The starting design is a nanobody modelled against a PadR family transcriptional regulator from Alphaproteobacteria. Structures and binding changes alike come from computer prediction, with nothing measured at the bench.

Target: MARAPNTSPQAIKLFSAMVSGANQWRHGYDLMQASGLKSGTLYPLLIRLTESDLLESQWSETEGGRPRARQVYRLTKNGISFASSLLAEECVRDLFKPVASP

Starting nanobody: QVQLQESGGGLVQPGGSLRLSCAASGRTLSDYPTSWFRQAPGKEREFVAVAIWNVDKTFYADSVQGRFTVSRDDAKNTVYLQMNSLKPEDTAVYYCAIGDFYRGRLEFDYWGQGTQVTVSS

The predicted pose of the binder on its target:
């Protein structure tokens, strides 16, 4: 059975990076660092999630007179709900194991 | 800076009830996963309950399901653990924690000091 759209392990890592501070616009480079995804995985995922209305994008302004430098992304309202529900379902199981105290 | 303060622990007879509170400052509880853990003497700390507020989901360990309930008061930035039908096995130090998701894992970075619950005849 194929995995439901937008629920891959890579999507889960990206959503993890975006649910905190969800109102902030983030560059792709920042999202690579926060999610641990490489550009060859990240950018196709950003496109797919934007097409699914889970992300929105806009162009950032550049300094120095160049055309647009790069896109920035954030979760839509639908994206926040989707991502939070998915993360709840996928991440809670680890809590049922005993947790060593620091 | 984030601070958590648990309260409401004490000594109770089997079958009794207690309500624990966790007041938070420096962070709005409703924006983050909020959890209760407990640790009995000589045991590893174990999960009790977690609330994922923005999708209105709460999860409980099997050992407390149906007896414990998590709730919150947003005006007081406080989460509660209502503990009913208490058993001697519930004796532990109870901790609240605030977490976040990181690369597909739910991690808890902020913990209270704990409150002792003792269930004894």

Numbering runs sequentially along each chain, without an antibody scheme. The nanobody's CDR2 lies along the target's helical stretch from S84 to V92, its framework covers the target's L95 through V99, and CDR3 reaches across to the target's S16 and Q33–S35. Every edit is to the nanobody, and each trial is compared with the parent, the best design so far.

Q: In CDR3, F101 packs against the target's S16, V19, L87 and C91, and F108 against its L95. What does F101→W/F108→S do?

A: Predicted affinity is far lower, and the model cannot place the nanobody reliably. One edit enlarges a ring and the other removes one, so either could spoil the packing.

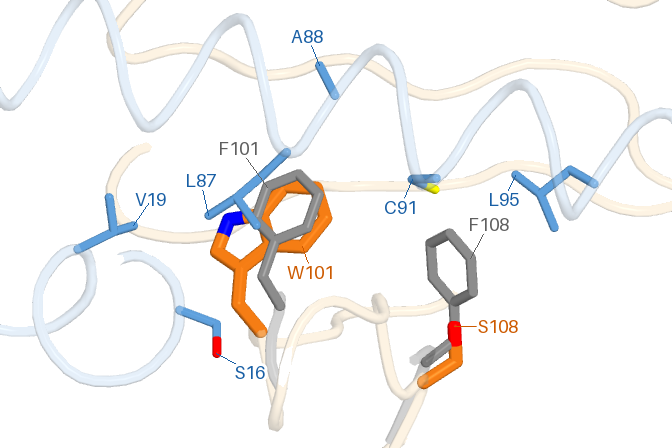
F101→W/F108→S near target S16, V19, L87, C91 and L95, with old side chains gray, new ones orange and target residues blue. Dashes in these pictures mark polar contacts in a single prediction; the text goes by what most predictions agree on, which may be fewer bonds.

Q: What about F101→W alone, at the same site beside the target's L87 and C91?

A: It comes out far behind in the prediction, again without a dependable pose. Tryptophan is enough to do the damage, perhaps because its double ring is too big for the site.

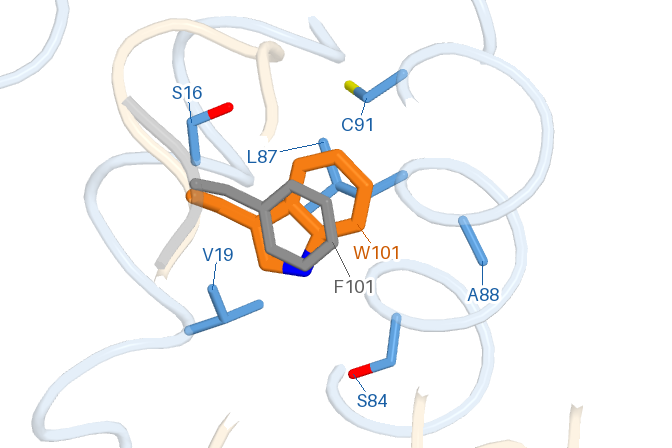
F101→W overlaid on the parent's pose, near target S16, V19, L87 and C91.

Q: N54 in CDR2 hydrogen-bonds to the target's S84, while F108 rests on its L95. How does N54→M/F108→L fare?

A: The pair is inferior by the score, and its placement is uncertain. Giving up the hydrogen bond or the ring could be responsible.

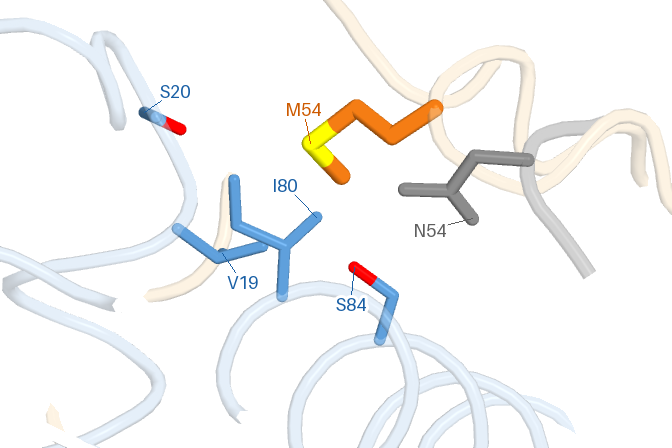
N54→M near target V19, S20, I80 and S84.

Q: I52 in CDR2 touches the target's A88. R103 in CDR3 hydrogen-bonds to the backbone of target Q33 and A34 and leans on S35. What comes of I52→M/R103→W?

A: This is predicted to be strongly deleterious, with no clear binding mode. Arginine suits the exposed carbonyls at a helix end, which tryptophan probably cannot engage as well, though the methionine may contribute.

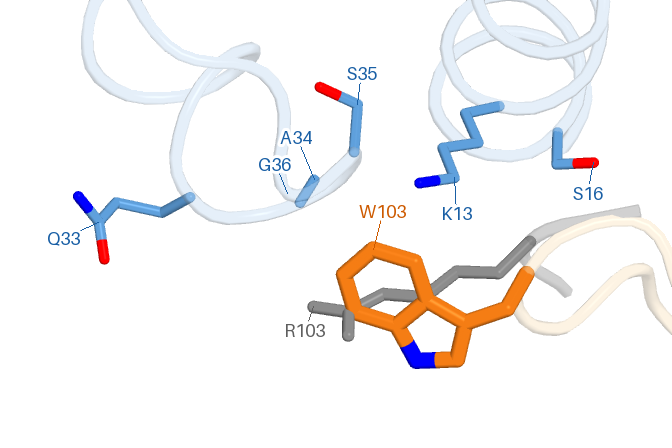
R103→W near target Q33, A34, S35 and G36.

Q: V55 in CDR2 sits against the target's S84. What if it changes along with the arginine that binds target Q33 and A34, in V55→T/R103→G?

A: Predicted affinity falls sharply, and no pose is trustworthy. Threonine keeps valine's shape while glycine removes a whole side chain, making position 103 the likelier but unproven cause.

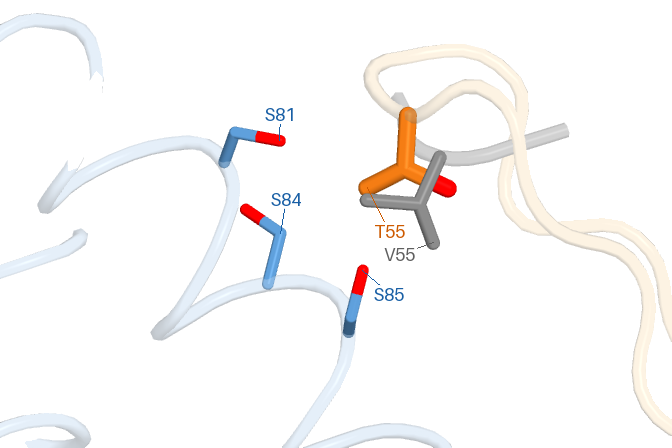
V55→T near target S81, S84 and S85.

Q: K57 in CDR2 forms a salt bridge with the target's E89, and R103 holds the target backbone at Q33 and A34. Where does K57→P/R103→L land?

A: Far behind in the prediction, with the complex left ill-defined. Neither new side chain can donate a hydrogen bond, and proline may also distort CDR2. All three R103 replacements fare badly, but each has a companion edit.

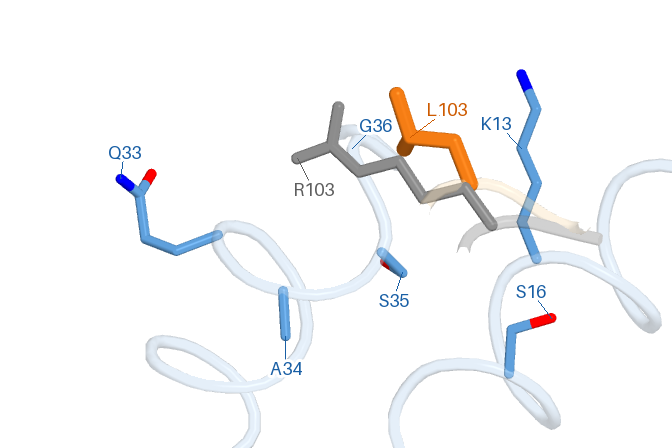
R103→L near target Q33, A34, S35 and G36.

Q: V50 in CDR2 meets the target's L95. Does V50→L change anything?

A: It is predicted to be neutral, so the parent stays. Leucine touches the same L95, apparently fitting without adding anything useful.

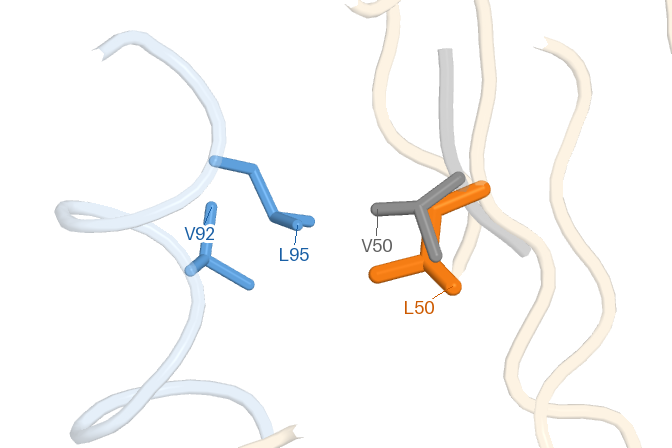
V50→L near target V92 and L95.

Q: And V50→I/I52→L, at the residues facing the target's L95 and A88?

A: The variant is inferior by the score and cannot be positioned with confidence. Both edits remain hydrophobic, so side-chain shape may matter at one or both sites.

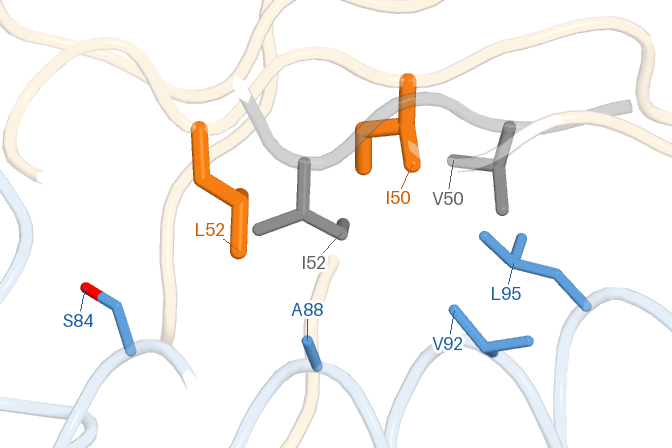
V50→I/I52→L near target S84, A88, V92 and L95.

Q: N54 has its hydrogen bond to the target's S84, while E107 in CDR3 has no lasting target contact. What follows from N54→I/E107→V?

A: Predicted affinity is higher, and this becomes the parent. I54 packs against the target's I80, and V107 still makes no consistent contact. The new hydrophobic pairing is a plausible reason, but removing the charge at 107 could also help. The earlier methionine at 54 came with another edit, so it offers no clean comparison.

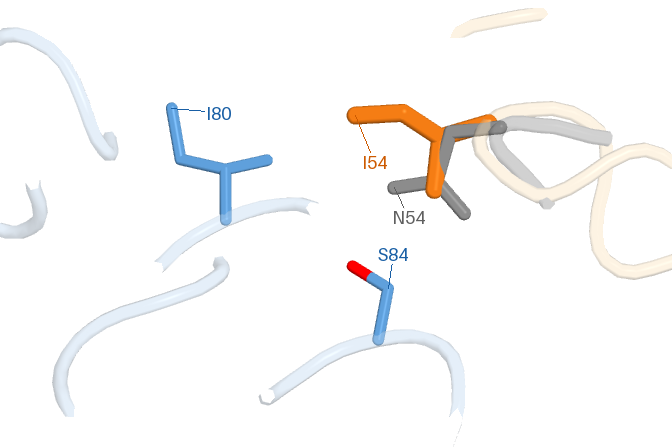
N54→I near target I80 and S84.

Q: I52 touches the target's A88, and F101 now contacts its S16, L87 and C91. How does I52→M/F101→S compare?

A: It comes out far behind in the prediction, with no settled pose. Serine would leave most of the ring's space empty, although I52→M has not been tested alone.

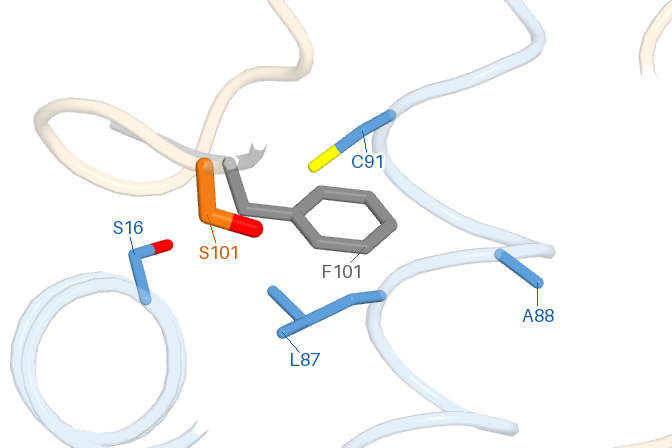
F101→S overlaid on the parent's pose, near target S16, L87, A88 and C91.

Q: Y32 in CDR1 only grazes the target's S20, to which D100 in CDR3 hydrogen-bonds. What is the effect of Y32→V/D100→Y?

A: The pair is predicted to be beneficial and is carried forward. Neither new residue keeps a regular contact with the target, and I54 loses touch with target I80. The contacts do not explain this gain.

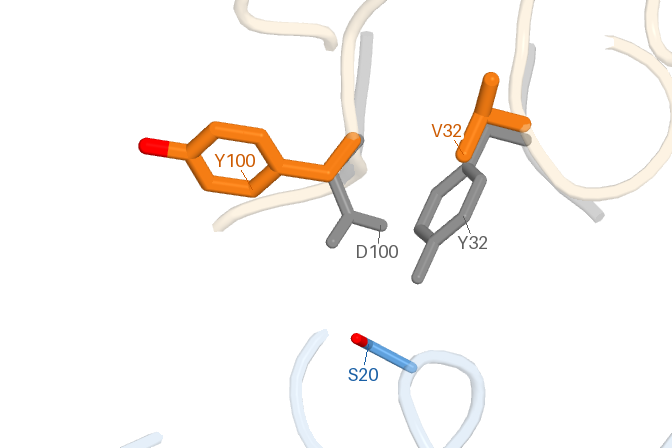
Y32→V/D100→Y near target S20.

Q: What happens with F101→P, replacing the ring that lies against the target's S16, L87 and C91?

A: Predicted affinity is much lower, and the model finds no convincing placement. Proline probably cannot fill the site, and it also constrains the CDR3 backbone.

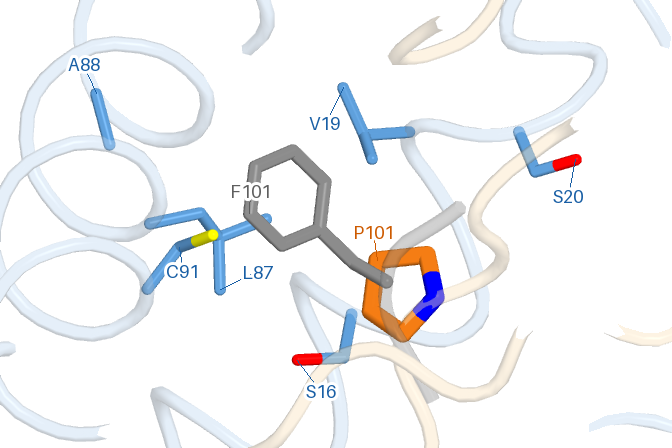
F101→P near target S16, V19, S20, L87, A88 and C91.

Q: V55 rests on the target's S84. How does V55→A turn out?

A: It is superior by the score and joins the parent. A55 still touches S84, while I52 gains contact with target V92, I54 with S84, and R103 with G36. The smaller side chain seems to let CDR2 settle closer to the helix, which threonine, as bulky as valine, would not be expected to do.

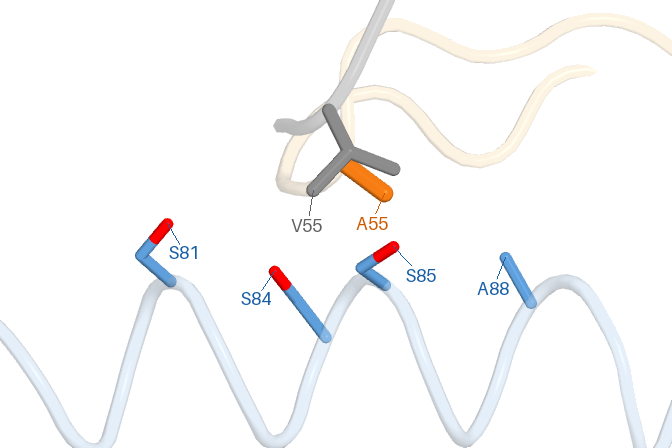
V55→A near target S81, S84, S85 and A88.

Q: In this parent, F101 still contacts the target's S16, L87 and C91. What does F101→W do here?

A: It is predicted to be strongly deleterious. This time a pose emerges, with W101 touching target S16, V19 and L87 but no longer C91. V50 and I52 both lose target V92, and the salt bridge from K57 to target E89 breaks. The larger ring appears to shift the nanobody at CDR2's expense.

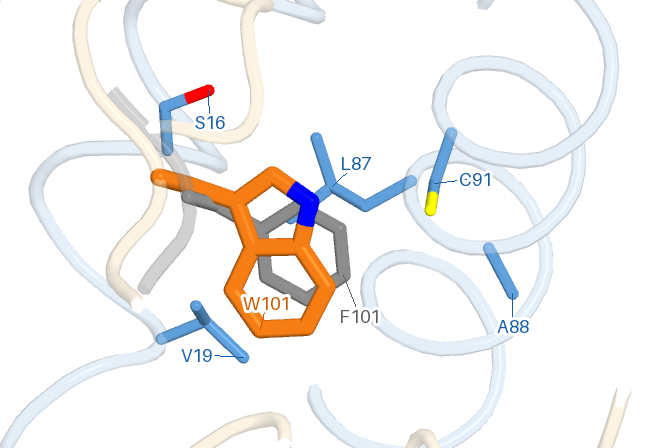
F101→W near target S16, V19, L87, A88 and C91.

Q: L106 in CDR3 just brushes the target's C91, V92 and L95, and F101 lies against its S16, L87 and C91. What about F101→L/L106→V?

A: The variant is far inferior by the score, and its pose is unreliable. L106→V may share the blame, but the other results at 101 suggest that this site needs phenylalanine's size and flat shape.

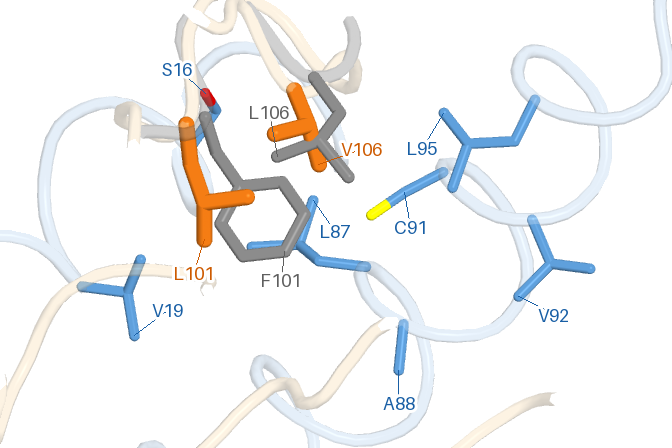
F101→L/L106→V near target S16, V19, L87, C91, V92 and L95.

Q: F108 packs against the target's L95. How does F108→L do by itself?

A: It comes out behind in the prediction. L108 hardly reaches L95, and contacts disappear between I52 and target V92, F59 and target E89, and R103 and target G36. The ring probably steadies the wider interface, so losing it may also account for the earlier N54→M/F108→L result.

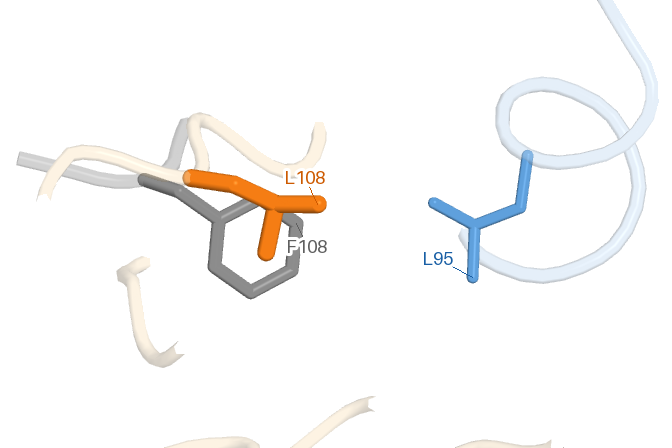
F108→L near target L95.

The best design overall carries Y32→V/N54→I/V55→A/D100→Y/E107→V. It comes out far ahead of the start in the prediction, with a confidently modelled interface.

Final nanobody: QVQLQESGGGLVQPGGSLRLSCAASGRTLSDVPTSWFRQAPGKEREFVAVAIWIADKTFYADSVQGRFTVSRDDAKNTVYLQMNSLKPEDTAVYYCAIGYFYRGRLVFDYWGQGTQVTVSS

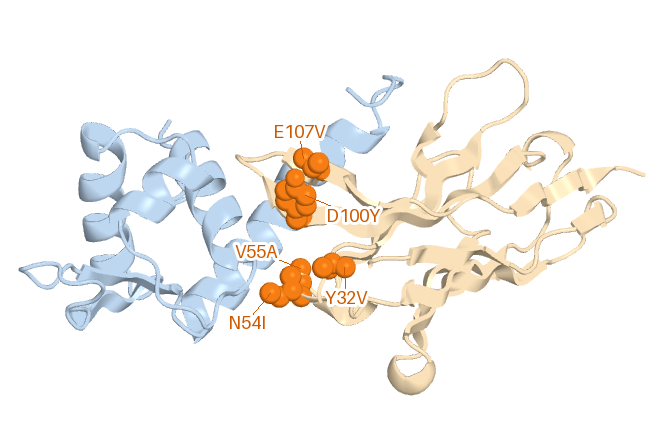
The final complex, with the target pale blue, the nanobody pale orange and side chains that differ from the start as orange spheres.

Against this target, the predictions favor hydrophobic packing along the helical face, with polar contacts around it. The clearest preference is for phenylalanine at nanobody position 101, against target S16, L87 and C91. The nanobody's F108, F47 and V50 cover target L95, with leucine also tolerated at 50, while its I52 and F59 cover target A88 and V92. Small alanine is favored at 55, beside target S84. Isoleucine at 54 lies against target I80 and S84 in the final model, though its predicted benefit is never isolated.

Among the nanobody's polar residues, R103 hydrogen-bonds to the target backbone at Q33 and A34, and the G104 backbone to target S16. K57 engages target S85 and E89, and R105 pairs with target D94. Keeping these basic side chains looks sensible, although R103 and K57 are only edited in pairs and R105 is untested. The starting side-chain hydrogen bonds to target S20 and S84 appear dispensable. The predictions argue against enlarging or shrinking F101, trimming F108, or replacing R103 with a side chain that cannot reach and bond to the target's backbone.